Side-chain edits in an antibody against L-rhamnose mutarotase

The target is L-rhamnose mutarotase from Pseudomonadota: MQIRAFRMSLNPGQEVEYQRRHAEIWPDLAELLKASGIRWYRIFLDREHHALFALMFLEDEHQVDCLPEQAIMQKWWEYMADLMPANADKSPVSVDLEEMFSLYPQVMP

The starting antibody Fv, numbered sequentially along each chain: VH: QVQLVQSGAEVKKPGASVKVSCKAFGYTFTSYDIHWVRQAPGQGLEWVGWILLKGGNTNYAQKFQGRVTMTRDTSISTAYMELSRLRSDDTAVYYCARSNPETLEMDIWGQGTMVTVSS VL: DIQMTQSPSSVSASVGDRVTIACRASESILKFLNWYQQRPGKAPQLLIYAADRLQSGVPSRFSGSGSGTDFTLTINSLQPEDFATYYCQQDVNSTWTFGGGTKLEIK

All structures and outcomes here are computed predictions, and none has been confirmed by experiment.

What happens with isoleucine in place of heavy-chain Glu102, a CDR-H3 residue that rests against the target's Trp26? Predicted affinity is far lower, and glutamate stays. The variant cannot be placed reliably on the target, so there are no contacts to explain the loss.

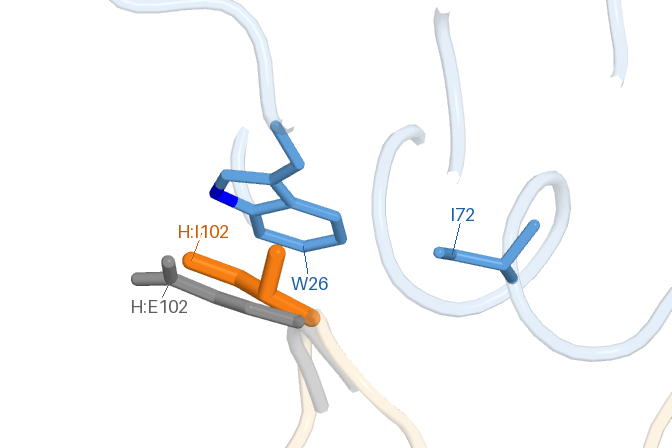
Isoleucine (orange) in place of heavy-chain Glu102 (gray), laid onto the earlier pose beside the target's Trp26 and Ile72 (blue). Each close-up shows one of several predicted models, with close polar atoms joined by dashes; the text follows the consensus of the predictions, so the two can differ.

In CDR-L3, light-chain Ser94 hydrogen-bonds to the backbone of the target's Glu69 through both its own backbone and its hydroxyl. How does valine fare in its place? It is predicted to improve binding and is carried forward. Valine keeps the backbone bond and nestles against the target's Glu69, Gln70 and Gln74, packing that probably outweighs the lost hydroxyl bond.

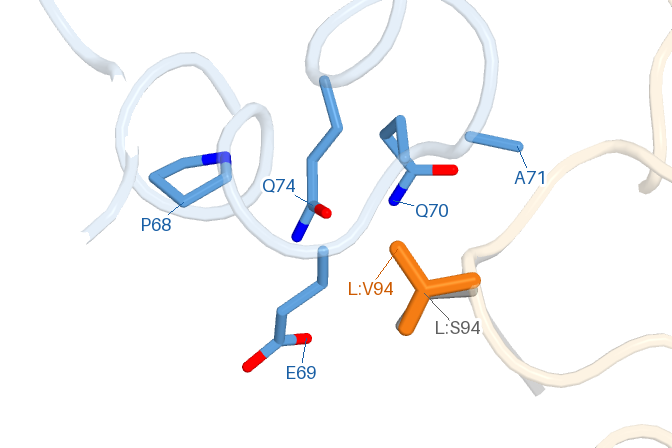
Valine in place of light-chain Ser94, with the target's Glu69, Gln70 and Gln74.

What about tryptophan in place of heavy-chain Glu102, the neighbour of the target's Trp26? This edit is predicted to be severely damaging and is dropped. No dependable pose emerges, leaving the cause uncertain, though the results for isoleucine and tryptophan together suggest that glutamate's charge or flexibility matters.

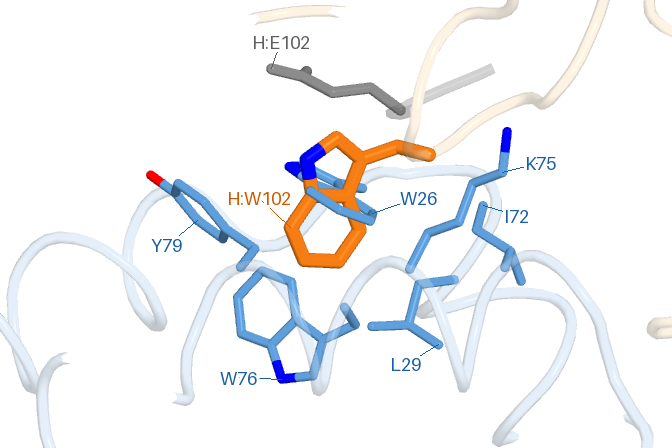
Tryptophan in place of heavy-chain Glu102, laid onto the earlier pose near the target's Trp26, Trp76 and Tyr79.

Heavy-chain Leu104, in CDR-H3, lies against the target's Ile72 and Lys75. What does its isomer isoleucine do there? Predicted affinity is much lower, so leucine remains. The model finds no trustworthy arrangement of the complex; branching closer to the backbone may fit poorly, but that is conjecture.

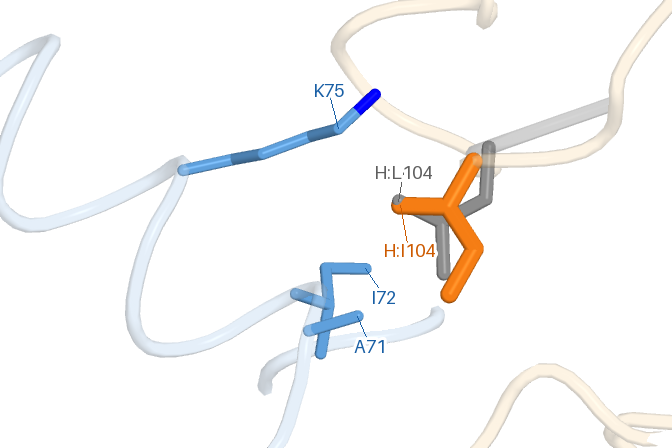
Isoleucine in place of heavy-chain Leu104, with the target's Ala71, Ile72 and Lys75.

And proline in place of heavy-chain Leu104, at the same contact with the target's Ile72 and Lys75? It is predicted to impair binding greatly and is set aside. The pose is again uncertain. Proline restricts the backbone and lacks an amide hydrogen, which could distort the loop.

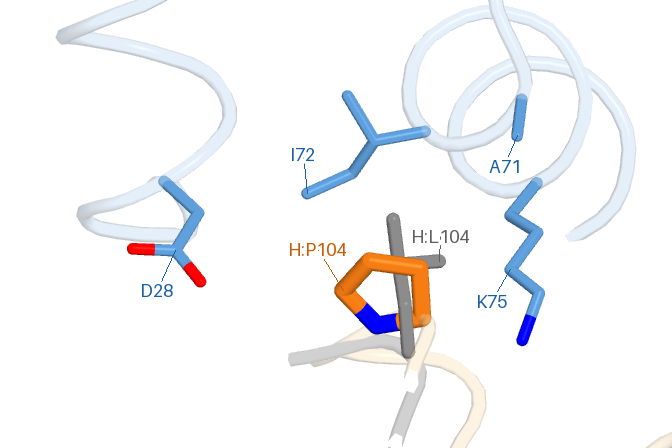
Proline in place of heavy-chain Leu104, with the target's Ala71, Ile72 and Lys75.

Heavy-chain Gly56, in CDR-H2, only grazes the target's Glu78. What follows from histidine in its place? The edit is predicted to be tolerated, with no clear gain, and the best design so far keeps glycine. Histidine also just brushes Glu78, so its ring seems to add little. Elsewhere, heavy-chain Asp33 gains packing with the target's Lys75, while light-chain Val94 loses the target's Gln74.

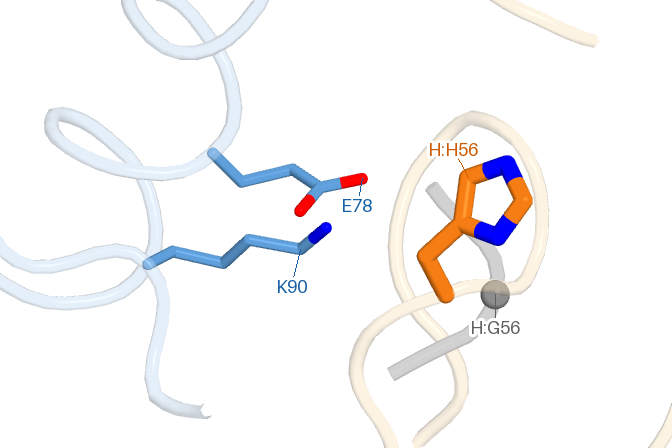
Histidine in place of heavy-chain Gly56, with the target's Glu78 and Lys90.

How does asparagine do in place of light-chain Leu30, which reaches from CDR-L1 to Leu32 and Ala35 on a target helix? Predicted affinity is far lower, and leucine is retained. Asparagine hardly meets either residue, and light-chain Val94 loses the target's Gln70. A polar amide is probably a poor partner for this hydrophobic patch.

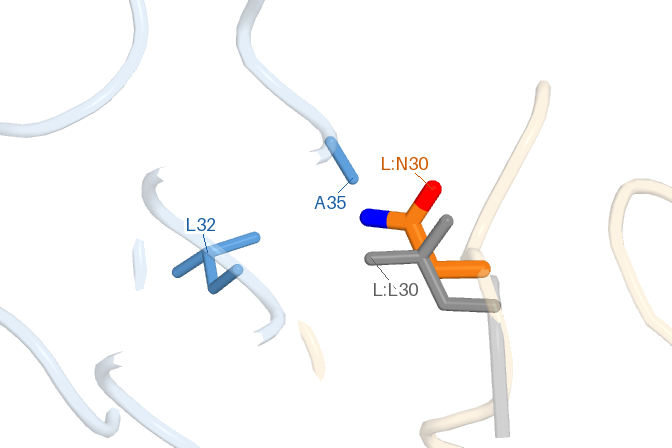
Asparagine in place of light-chain Leu30, with the target's Leu32 and Ala35.

Heavy-chain Ser99, in CDR-H3, hydrogen-bonds to the target's Lys75. What if aspartate takes its place? The edit is predicted to be advantageous and joins the best design so far. The hydrogen bond becomes a salt bridge. With heavy-chain Asp33 already paired to Lys75, the added carboxylate likely helps offset the cost of enclosing that positive charge.

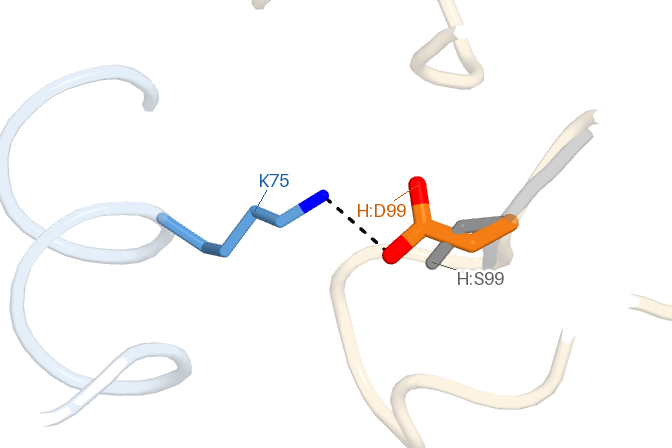
Aspartate in place of heavy-chain Ser99, with the target's Lys75.

With heavy-chain Asp99 present, what comes of isoleucine in place of heavy-chain Leu104, which still touches the target's Ile72 and Lys75? Predicted affinity is lower, and leucine stays. Isoleucine reaches Lys75 but not Ile72, and heavy-chain Leu52 loses Lys75. The site appears to need leucine's shape as well as its hydrophobicity.

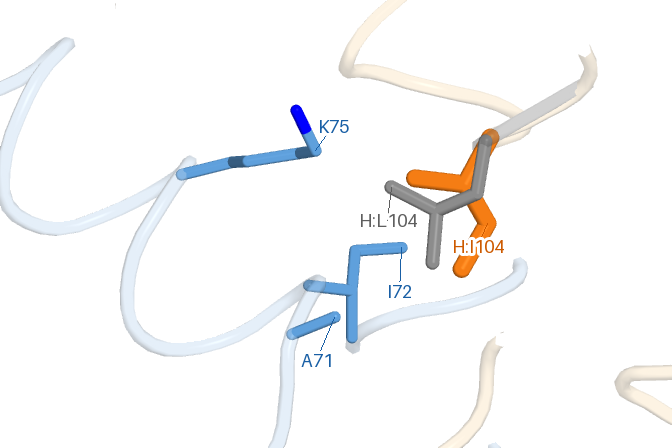
Isoleucine in place of heavy-chain Leu104, near the target's Ala71, Ile72 and Lys75.

Heavy-chain Lys54, in CDR-H2, forms a salt bridge with the target's Asp82 but sits near the target's similarly charged Arg21. How does tyrosine compare? It is predicted to impair binding and is not kept. Tyrosine lies against the target's Glu78 and Tyr79 and hydrogen-bonds to Asp82, which apparently does not make up for losing the charged lysine.

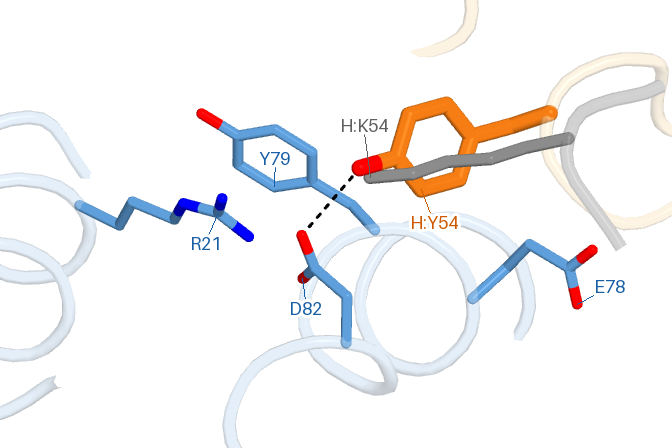
Tyrosine in place of heavy-chain Lys54, with the target's Arg21, Glu78, Tyr79 and Asp82.

What does serine do in place of neighbouring heavy-chain Gly55, whose backbone hydrogen-bonds to the target's Glu78? Predicted affinity is higher, and serine is carried forward. It preserves that bond, adds a side-chain bond to Glu78 and touches the target's Lys90. Heavy-chain Lys54 gains a backbone bond to Glu78 and no longer sits close to the target's Arg21, while heavy-chain Asn57 trades its contact with Lys90 for a bond to the backbone of the target's Ala88. This richer network plausibly explains the gain.

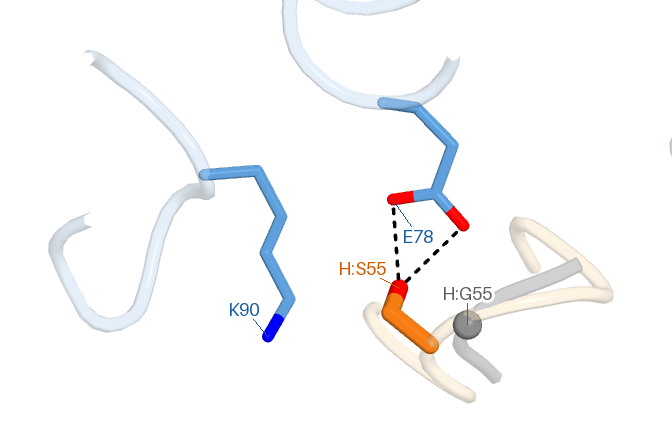
Serine in place of heavy-chain Gly55, with the target's Glu78 and Lys90.

What about serine in place of light-chain Leu30, which covers the target's Leu32 and Ala35? The edit is predicted to be highly damaging and is discarded. Serine makes no consistent contact with the target. As with asparagine, the likely cause is the loss of a nonpolar side chain long enough to reach the helix.

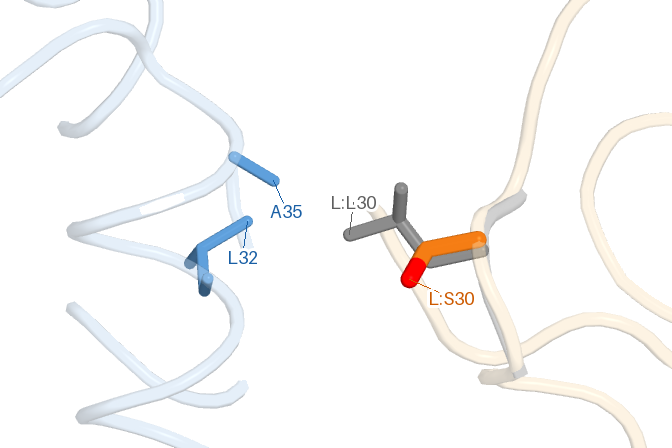
Serine in place of light-chain Leu30, with the target's Leu32 and Ala35.

Heavy-chain Asn57, in CDR-H2, now bonds to the backbone of the target's Ala88. How does aspartate fare in its place? Predicted affinity is lower, so asparagine remains. Aspartate forms a salt bridge with the target's Lys90 but gives up the Ala88 bond and brings negative charge near the target's Glu78. Heavy-chain Lys54 also loses Glu78, and heavy-chain Ser55 loses Lys90. Repulsion and a loosened network probably cost more than the bridge returns.

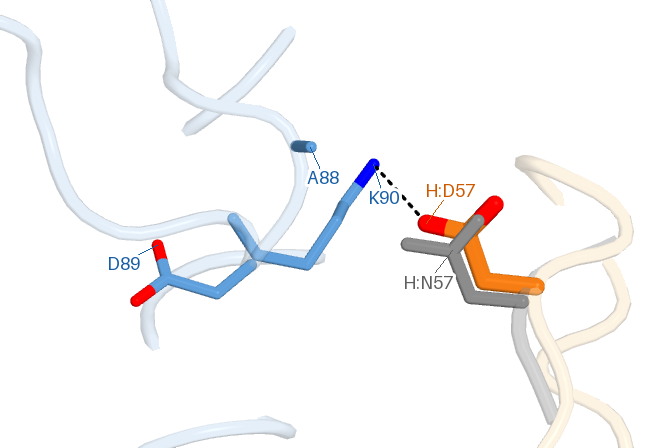
Aspartate in place of heavy-chain Asn57, with the target's Ala88, Asp89 and Lys90.

What happens with asparagine in place of heavy-chain Ser55, which bonds to the target's Glu78 and touches its Lys90? It is predicted to impair binding sharply, and serine stays. Asparagine's side chain touches and bonds to Glu78, but the backbone bond and the Lys90 contact disappear. Heavy-chain Trp50 and Asn59 lose the target's Gln74, and heavy-chain Asn57 loses the target's Ala88, suggesting that the larger side chain displaces the loop.

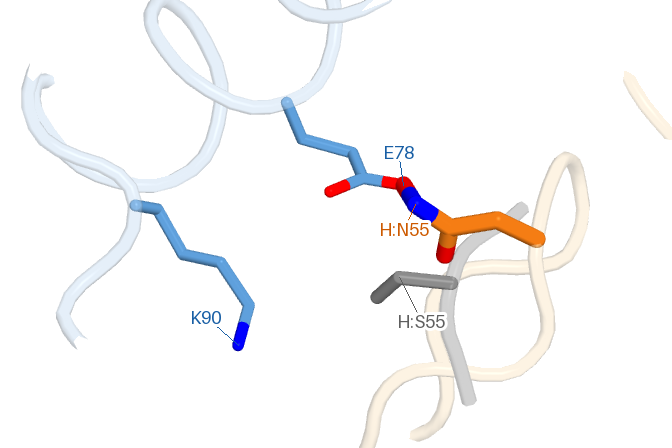
Asparagine in place of heavy-chain Ser55, with the target's Glu78 and Lys90.

Heavy-chain Asn59, also in CDR-H2, hydrogen-bonds to the target's Gln74. What if threonine stands in its place? Predicted affinity is far lower, and the edit is dropped. Threonine only skims Gln74, probably because its hydroxyl lacks the amide's reach. Light-chain Val94 picks up the target's Ala71, but heavy-chain Asp33 loses its packing with the target's Lys75 and heavy-chain Lys54 loses the target's Glu78.

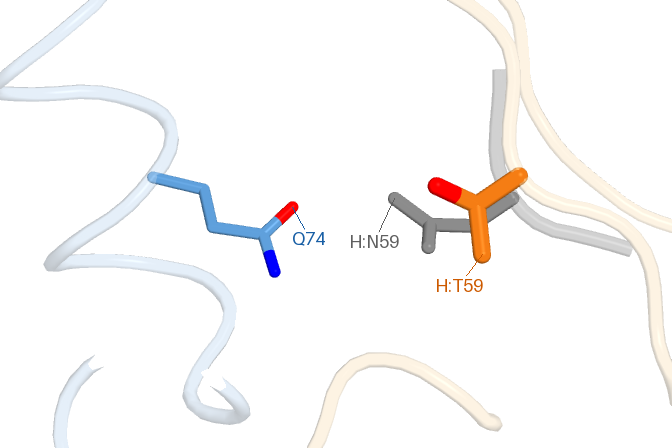
Threonine in place of heavy-chain Asn59, with the target's Gln74.

Alongside heavy-chain Ser55 and Asp99, how does proline do in place of heavy-chain Leu104, against the target's Ile72 and Lys75? It is predicted to be very damaging, and leucine is kept. Proline still touches both residues, and light-chain Asn93 gains a bond to the backbone of the target's Glu69. However, heavy-chain Asp33 and Leu52 lose their packing with Lys75, and light-chain Trp96 loses the target's Ala71. The rigid ring may be disturbing the surrounding fit.

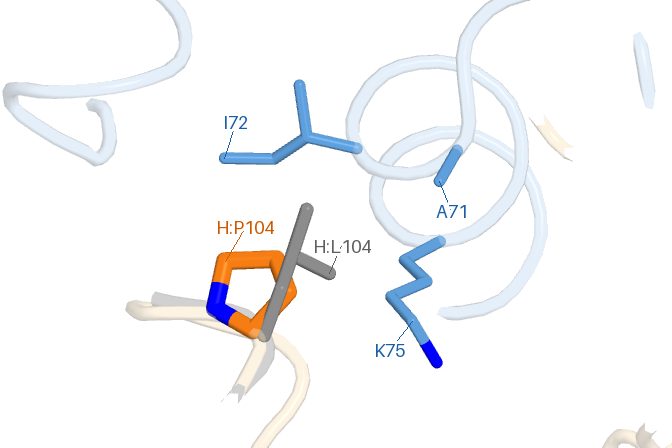
Proline in place of heavy-chain Leu104, near the target's Ala71, Ile72 and Lys75.

Light-chain Val92, in CDR-L3, shares a backbone-to-backbone hydrogen bond with the target's Ala71. What does tryptophan do in its place? Predicted affinity is about the same, so the best design so far stands. Tryptophan keeps the bond, leans on the target's Leu32 and Gln70, and hydrogen-bonds to Gln70. Losses elsewhere may cancel these gains, as heavy-chain Asp33, Lys54 and Ser55 give up contacts with the target's Lys75, Glu78 and Lys90, respectively.

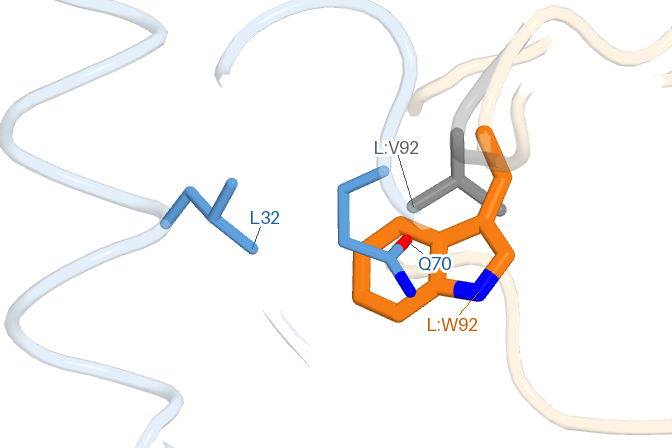
Tryptophan in place of light-chain Val92, with the target's Leu32 and Gln70.

The best design overall combines light-chain Val94 with heavy-chain Asp99 and Ser55, and its predicted affinity is far higher than that of the starting design: VH: QVQLVQSGAEVKKPGASVKVSCKAFGYTFTSYDIHWVRQAPGQGLEWVGWILLKSGNTNYAQKFQGRVTMTRDTSISTAYMELSRLRSDDTAVYYCARDNPETLEMDIWGQGTMVTVSS VL: DIQMTQSPSSVSASVGDRVTIACRASESILKFLNWYQQRPGKAPQLLIYAADRLQSGVPSRFSGSGSGTDFTLTINSLQPEDFATYYCQQDVNVTWTFGGGTKLEIK

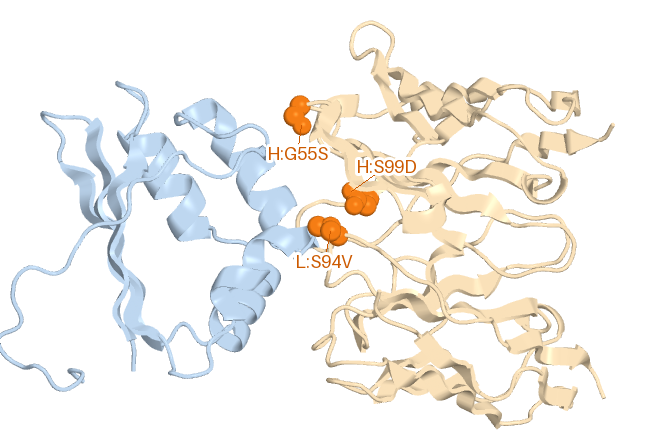
The final complex, with the target pale blue, the antibody pale orange, and light-chain Val94 and heavy-chain Ser55 and Asp99 as orange spheres.

The predictions favor a binder that grips the target's helix from Ala71 to Glu78. The target's Lys75 is best met by acidic side chains at heavy-chain positions 33 and 99, with heavy-chain Leu104 spanning it and the target's Ile72. Heavy-chain Trp50, Leu52 and Pro101 and light-chain Trp96 complete the packing on this helix, although they, like Asp33, are untested. Around the target's Gln74, Glu78 and Ala88, the favored heavy chain offers a polar network: lysine at 54, a small hydroxyl side chain at 55 and neutral amides at 57 and 59.

On the light chain, the predictions favor leucine at 30 for the target's Leu32 and Ala35, and valine at 94 to add packing to a backbone bond. They count against short polar residues at light-chain position 30 and, on the heavy chain, isoleucine or proline at 104, hydrophobic replacements for Glu102, tyrosine at 54, extra bulk at 55, negative charge at 57 and shorter reach at 59. The larger rings tried at heavy-chain position 56 and light-chain position 92 bring no predicted benefit, and new contacts seem to pay best when the surrounding network stays intact.